Mutational analysis of a nanobody designed against a RelE/ParE family toxin

Target, a bacterial type II toxin-antitoxin system RelE/ParE family toxin: MKIIYKDTFVERFEKQLKYIAKNNPKSARKLKSELLQRIKSIPENPYLFRKSIYFENDSIRDLVHKGYTIVFRIHENQIELFGFIRFQEKPTD

Starting binder, a nanobody (VHH) of 115 residues: QVQLQESGGGLVQPGGSLRLSCAASGSISRFLSVGWYRQPPGKQREWVATIAAGDTTEYADSVKGRFAISRDNAKNTVYLQMNDLKPEDTAVYYCNAEGLLTESWGQGTQVTVSS

Predicted starting complex, target first:
């Protein structure tokens, strides 16, 4: 099962990592490593993740980690990451 | 894909100084960090210094106070100022740029500290 990283996810995650790294580069590296590791595990059992609280679509799921939510879509043989949220921001722009 | 090219290596006497440059073929500001690694003769590659967003820097203990990393985003170049060089600093120095999903390495530049 293939993982697709949409620009909306990549740009927001990068922006958050750069923000953290300004004062704490070690914390930024840890968050990056932990989230990417969890993302790589999604294809094993994608439906074990909760149904997204942001969308009315059973194929859209949330990966929650330490106050961050990654929103992804399950479509045939693909996992499409398209949202990245901290606190109560909208999941995509 | 961004290409990295190191320069500024050479032969220098102990106590001397060198400034390494790492020129990128594209924007370095889009990377999460850019850093320097070195491979001493017969040893494994080891981390030296990193510059991250906001120009926050980190150094290996063996080079703290002697080496300074900096960058010029307009020139897409990262620098390593090496002062008070010691024979133990002899190595091939590599530039590394790390993004969220990508990593780039240069081909290396030789630094030799010898009488």
């Amino acid at each position: 099962m293939k993982i697709i990283y949409k620009d909306t996810f990549v740009e927001r995650f990068e922006k958050q990592l750069k923000y953290i790294a300004k004062n704490n580069p070690k914390s930024a590296r840890k968050l990056k490593s932990e989230l990417l590791q969890r993302i790589k595990s999604i294809p094993e059992n994608p439906y074990l993740f909760r149904k997204s609280i942001y969308f009315e679509n059973d194929s859209i799921r949330d990966l929650v980690h330490k106050g961050y939510t990654i929103v992804f879509r399950i479509h045939e043989n693909q996992i499409e990451l398209f949202g990245f949220i901290r606190f109560q921001e909208k999941p995509t722009d | 894909q961004v290409q990295l090219q190191e320069s500024g290596g050479g032969l220098v006497q102990p106590g001397g100084s060198l400034r390494l440059s790492c020129a990128a073929s594209g924007s370095i500001s889009r990377f999460l960090s850019v850093g320097w690694y070195r491979q001493p003769p017969g040893k494994q590659r080891e981390w030296v210094a990193t510059i991250a967003a906001g120009d926050t820097t980190e150094y290996a203990d063996s080079v703290k106070g002697r080496f300074a990393i900096s960058r010029d985003n307009a020139k897409n170049t990262v620098y390593l100022q090496m002062n008070d060089l010691k024979p133990e600093d002899t190595a091939v120095y590599y530039c590394n740029a790390e993004g969220l999903l990508t990593e780039s390495w240069g081909q290396g530049t030789q630094v030799t500290v010898s009488s």

The site is largely helical. It includes hydrophobic target residues (V10, F13, L17, A21, P25 and L36), basic ones (K18, K22, R29 and K32), the acidic E14 and, on a strand, Y5. Numbering is sequential along each chain and follows no antibody scheme. Nothing here is measured; all structures and effects on binding are model predictions. Each mutant is compared with its parent sequence, the best design up to that point.

The first mutant carries S29→W in CDR1, A52→W in CDR2 and L101→I in CDR3. Initially, the S29 backbone hydrogen-bonds to target K18, A52 grazes target A21, and L101 rests on target Y5. Carrying these mutations, the binder forms a stronger predicted interaction than the parent sequence. W52 spreads over target A21, P25, A28 and R29, and binder T56 gains a hydrogen bond to the A21 backbone. W29 only brushes K18, and I101 stays on Y5. The surface covered by W52 is the likeliest benefit, although no mutation is isolated. All three are carried forward.

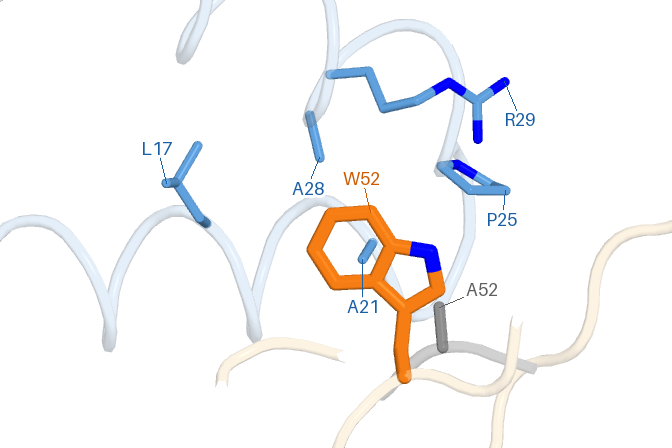
A52→W beside target A21, P25, A28 and R29, with the old side chain gray, the new one orange and target residues blue. Only one of the repeated predictions is pictured each time, with dashes for its possible hydrogen bonds; the discussion ignores those that don't recur across predictions.

The next mutant combines L32→F, L100→Y and I101→N. Binder L32 lies against target E14, L17 and K18, L100 sits among target V10, F13, E14, K32 and L36, and I101 meets target Y5. This variant, set against the parent sequence, is predicted to be a far weaker binder. It cannot be placed reliably on the target. The rings may crowd spaces suited to leucine, and asparagine offers Y5 little nonpolar surface.

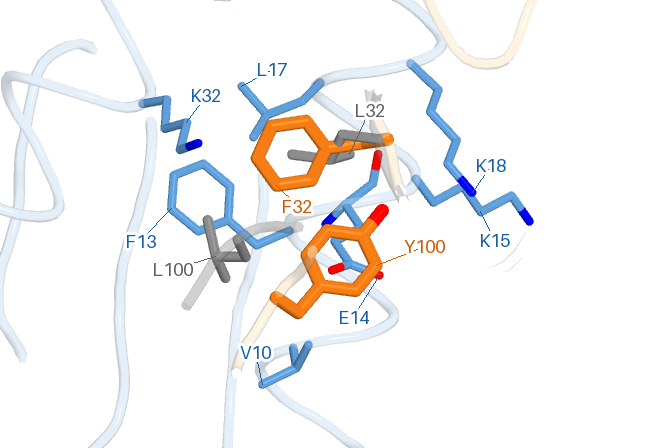
L100→Y and L32→F laid onto the parent pose, near target V10, F13, E14, L17 and K18.

R30→S, W52→A and I101→L alter a slight contact with target E14, the cover over target A21, P25, A28 and R29, and the packing on target Y5, respectively. Predicted binding worsens. A52 has no stable contact, while S30 remains peripheral and L101 keeps Y5. The backbone of binder L100 also loses a hydrogen bond to E14, though that of W29 gains one to target K18. Removal of the large ring plausibly accounts for the decline.

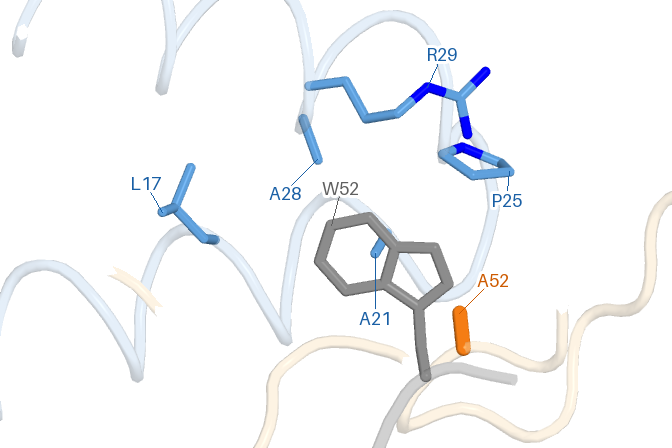
W52→A beside target A21, P25, A28 and R29.

R30→S and I101→L, at the same E14 and Y5 contacts, are next paired with G99→R, replacing a glycine whose backbone hydrogen-bonds to target K32. Relative to the parent sequence, this mutant is expected to bind better. R99 trades that bond for a salt bridge with target E14, S30 skims target K18, and the W29 backbone bonds to K18. Because the other two mutations also occur in the preceding, poorer mutant, the new charge pair is the probable source of the gain. All three enter the parent sequence.

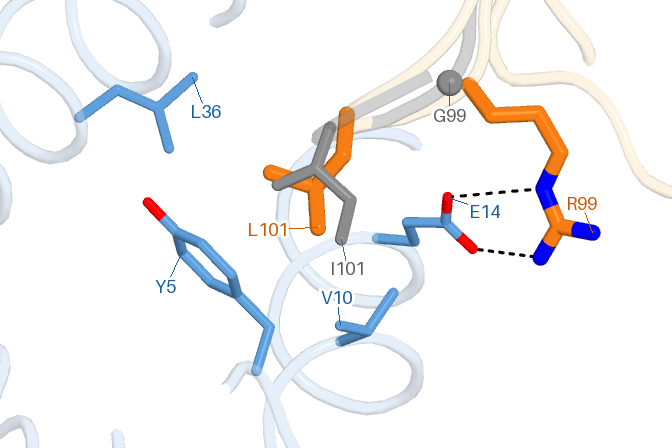
I101→L and G99→R with target Y5, V10, E14 and L36.

A53→S, R99→Y and L101→I change the residues that pack against target K18, pair with target E14 and lean on target Y5. Computed affinity stands far below that of the parent sequence. S53 and Y99 make only glancing contacts, and binder L100 leaves target L36. Isoleucine at 101 has already appeared in an improved design, so the lost salt bridge and looser K18 packing are more likely causes.

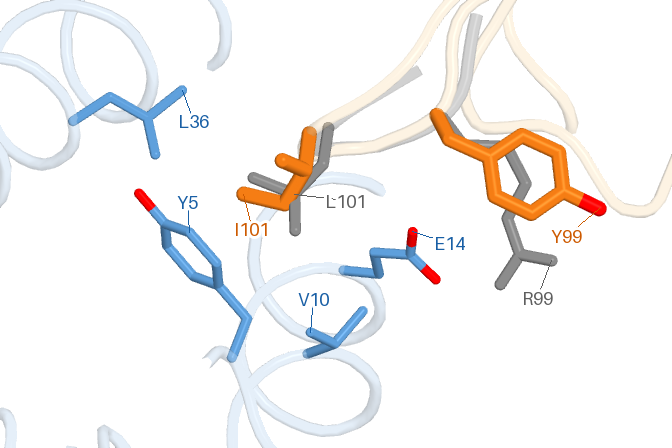
L101→I and R99→Y with target Y5, V10, E14 and L36.

Another mutant carries F31→M, W52→L and L101→F. In the parent sequence, F31 just reaches target K18, W52 covers target A21, P25, A28 and R29, and L101 contacts target Y5. After these mutations, the predicted affinity is much lower. No dependable bound structure emerges. Leucine may be a poor substitute for the broad indole face, but its effect cannot be separated from the others.

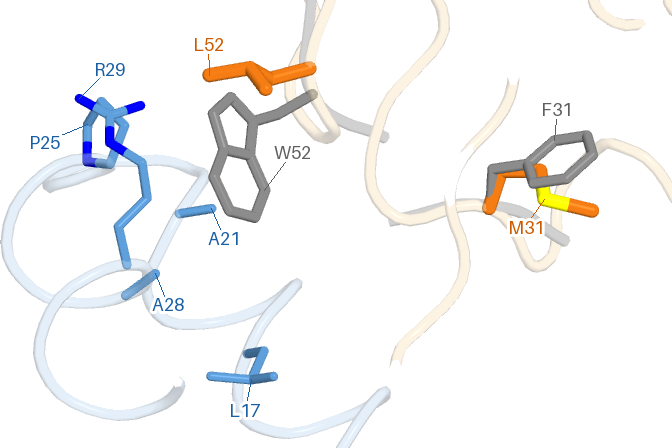
W52→L and F31→M with target L17, A21, P25, A28 and R29.

F31→H and T50→H replace residues in marginal contact with target K18 and R29, and L101→F again changes the partner of target Y5. Carrying these, the binder forms a far weaker modelled interaction than the parent sequence. Yet H50 hydrogen-bonds to R29, and F101 extends to target F9 and L36, while binder L100 loses L36. The contacts do not explain so large a decline.

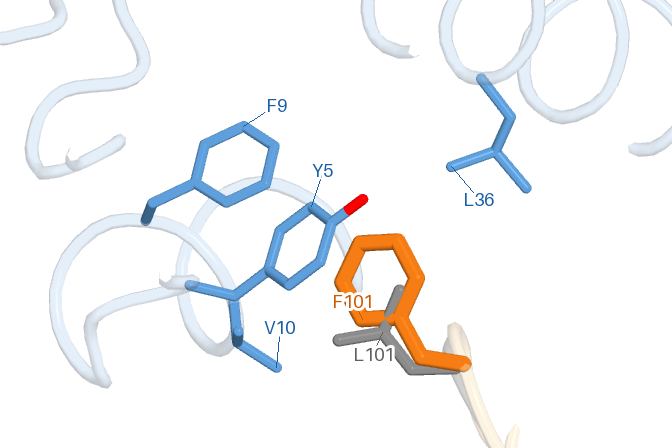
L101→F among target Y5, F9, V10 and L36.

L32→P, L100→F and L101→I replace three leucines: the first on target E14, L17 and K18, the second in the hydrophobic patch around target F13, and the third on target Y5. Set against the parent sequence, the variant is a much weaker predicted binder. Its position on the target is uncertain. Proline could distort CDR1, and phenylalanine, like tyrosine earlier, may fit poorly at 100.

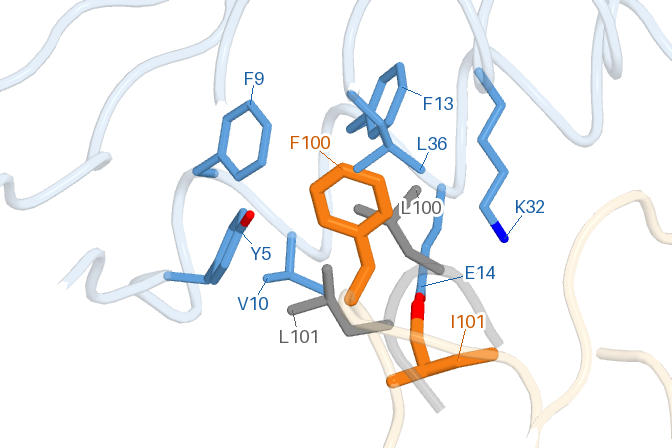
L100→F and L101→I with target Y5, V10, F13, E14 and L36.

The following mutant carries S30→L, T50→R and W52→Y. Binder S30 and T50 lightly touch target K18 and R29, respectively, and W52 lies across target A21, P25, A28 and R29. Predicted binding improves. Y52 retains A21 and P25 and hydrogen-bonds to R29, and the L30 backbone bonds to K18. R50 has no persistent contact, and binder T56 loses its bond to A21. Tyrosine may suit this patch by combining a flat ring with a polar tip, though the gain belongs to the set. All three mutations are retained.

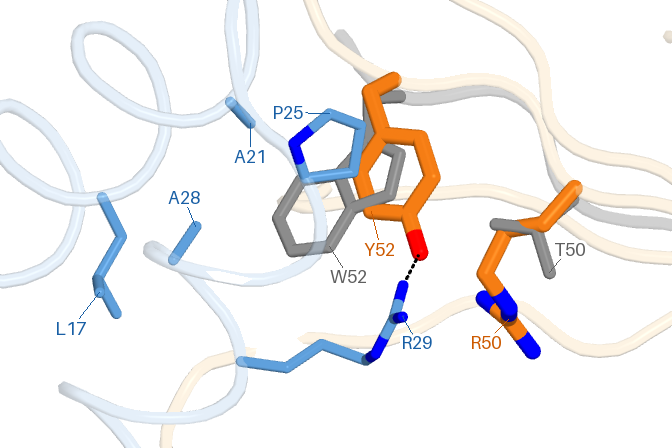
W52→Y and T50→R near target A21, P25, A28 and R29.

L32→E, G54→Y and L101→M affect the packing on target E14, L17 and K18, a faint contact with target K22, and the contact with target Y5. Relative to the parent sequence, this mutant is expected to bind far worse. E32 leaves the leucine's partners for a salt bridge with target K32, while binder E98 loses its own bridge to that lysine. Y54 packs against K18 and K22, and M101 keeps Y5. The binder appears to give up nonpolar packing merely to exchange one charge pair for another.

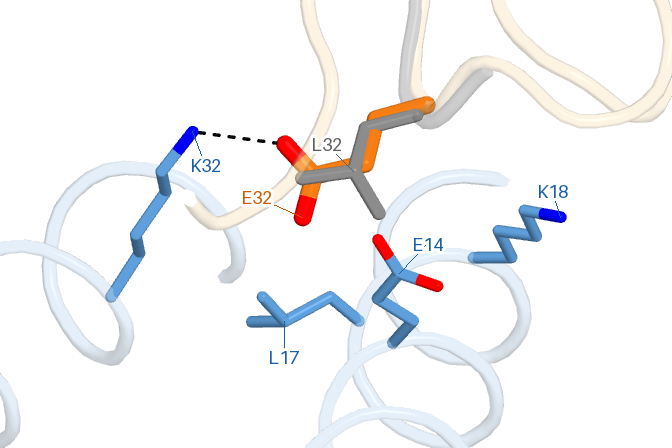
L32→E with target E14, L17, K18 and K32.

In the mutant with L32→S, A53→L and R99→L, the replaced residues are the leucine beside target L17, the alanine against target K18 and K22, and the arginine paired with target E14. Modelled affinity stands far below that of the parent sequence. No binding mode is well defined. Serine probably cannot reproduce the packing at 32, and leucine at 99 cannot form a salt bridge.

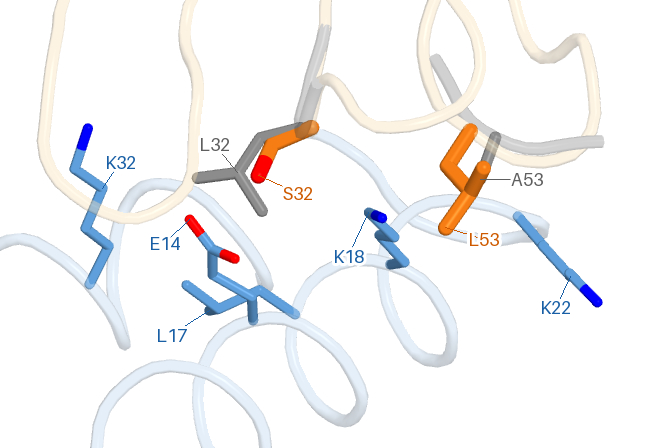
A53→L and L32→S laid onto the parent pose, near target E14, L17, K18 and K22.

L30→R, Y52→A and R99→G restore three starting residues. Beforehand, the L30 backbone bonds to target K18, Y52 engages target A21, P25 and R29, and R99 pairs with target E14. After these reversions, computed affinity is much lower. R30 keeps the backbone bond, but A52 scarcely reaches the target, and G99 returns to bonding with target K32. Binder R50 now lies against the like-charged R29. Loss of the ring and salt bridge, together with this repulsion, could explain the result.

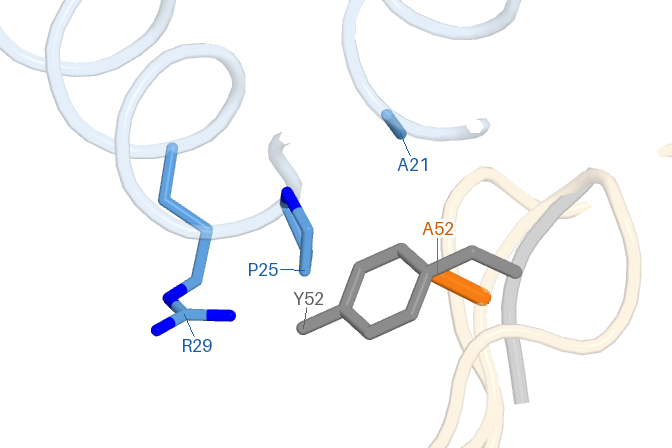
Y52→A opposite target A21, P25 and R29.

Y52→I, A53→G and G54→D alter consecutive CDR2 residues. Y52 contacts target A21, P25 and R29, A53 meets target K18 and K22, and G54 grazes K22. Carrying these mutations, the binder forms a far weaker predicted interaction than the parent sequence. I52 keeps only A21, G53 hardly touches K18, and D54 finds no steady partner despite the basic surface. Binder R50 again approaches R29, suggesting that the tyrosine both packs and helps keep the two arginines apart.

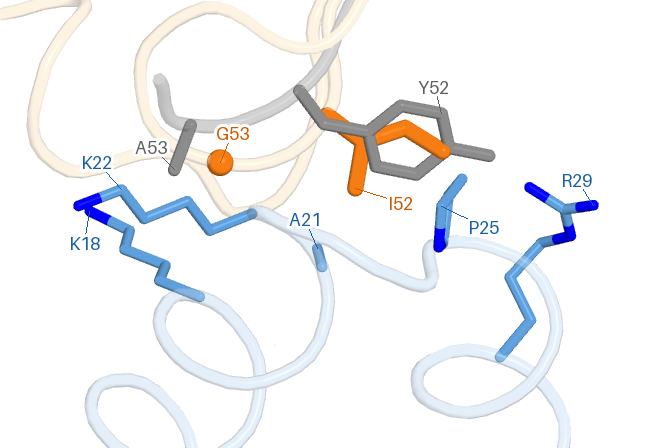
Y52→I and A53→G with target K18, A21, K22, P25 and R29.

W29→Y, L32→Y and A53→Q all change neighbors of target K18, which W29 binds through its backbone and L32 and A53 pack against. This variant, set against the parent sequence, is computed to be a far weaker binder. Its contacts cannot be assigned with confidence. Larger side chains at 32 and 53 may leave too little room for the target helix.

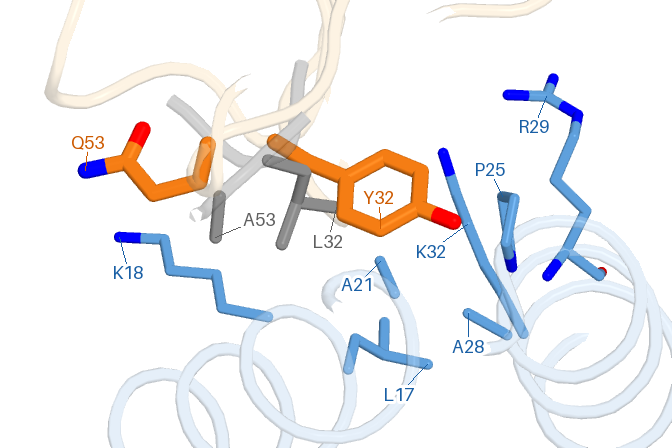
L32→Y and A53→Q with target L17, K18, A21, R29 and K32.

The next mutant carries L30→Q, L32→K and E58→D. Binder L30 makes a backbone bond to target K18, L32 packs against target E14, L17 and K18, and E58 rests on target P25 while pairing with target R29. Predicted binding worsens sharply, and no reliable complex is obtained. Lysine would place a positive charge near the target's own lysines, and the shorter aspartate may not reach R29.

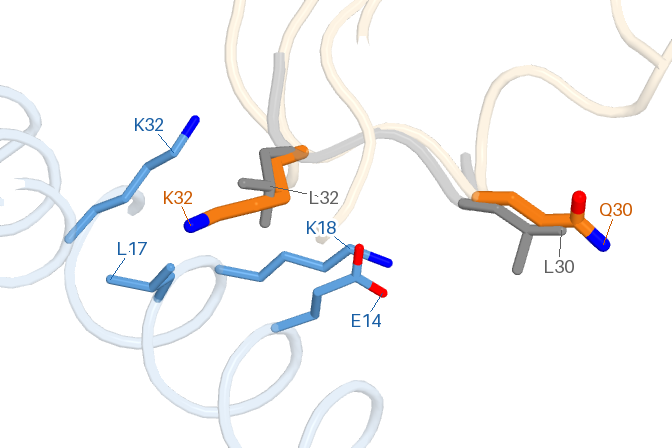
L32→K and L30→Q laid onto the parent pose, near target E14, L17, K18 and K32.

Y52→L, A53→S and R99→S change the ring on target A21, P25 and R29, the methyl group against target K18 and K22, and the partner of target E14. Relative to the parent sequence, the mutant is expected to bind much worse. Its placement is unresolved, but the outcome agrees with earlier mutants that remove the aromatic residue at 52 or the arginine at 99.

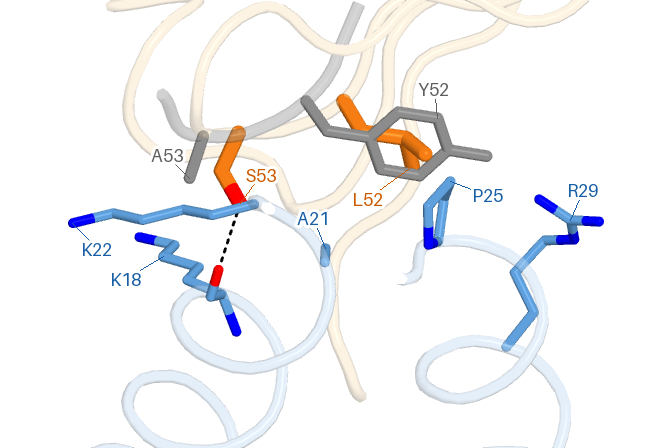
Y52→L and A53→S with target K18, A21, K22, P25 and R29.

G54→S, R99→W and L101→Y replace residues that brush target K22, bridge to target E14 and pack against target Y5. Predicted affinity stands far below that of the parent sequence. No trustworthy arrangement of the two chains is found. Tryptophan removes the charge facing E14, and two added rings may be hard to accommodate in CDR3.

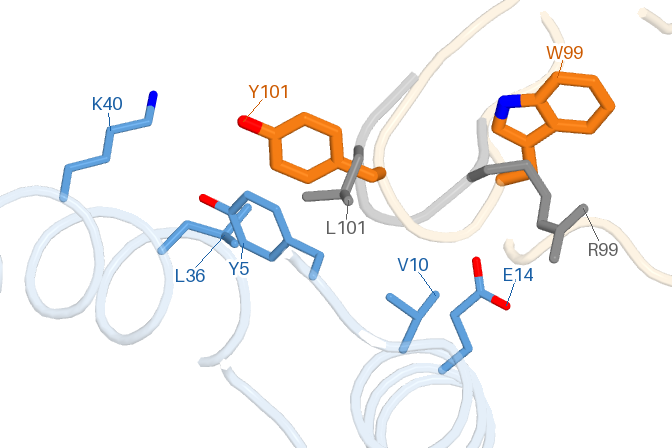
L101→Y and R99→W laid onto the parent pose, near target Y5, V10, E14 and L36.

The best design overall is the mutant that introduces S30→L, T50→R and W52→Y. It differs from the starting nanobody by S29→W, R30→L, T50→R, A52→Y and G99→R, is predicted to bind far better, and has a confidently modelled interface.

Final sequence: QVQLQESGGGLVQPGGSLRLSCAASGSIWLFLSVGWYRQPPGKQREWVARIYAGDTTEYADSVKGRFAISRDNAKNTVYLQMNDLKPEDTAVYYCNAERLLTESWGQGTQVTVSS

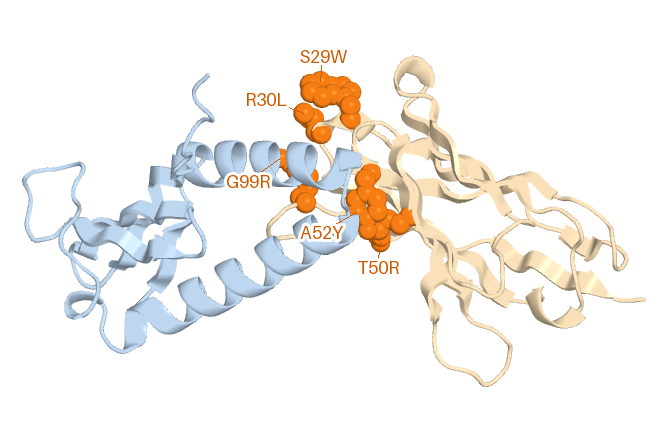
The final complex, with the target pale blue, the binder pale orange and side chains that differ from the start as orange spheres.

Although mutations made in groups leave individual contributions uncertain, the predictions favor a binder with leucine at 32, against target E14, L17 and K18, and at 100, among target V10, F13 and L36. They favor tyrosine or tryptophan at 52 over target A21 and P25, alanine at 53 against target K18 and K22, and leucine or isoleucine at 101 on target Y5. Around this packing, the preferred design pairs binder R99 with target E14, binder E58 with target R29 and binder E98 with target K32, while binder T56 hydrogen-bonds to the K22 backbone; E98 and T56 are never varied. Binder positions 29 and 30 engage K18 through their backbones and appear less dependent on side chain. The predictions disfavor combinations that replace L32, put rings at 100 or 101, remove the ring at 52 or the charge at 99, or bring binder R50 close to target R29.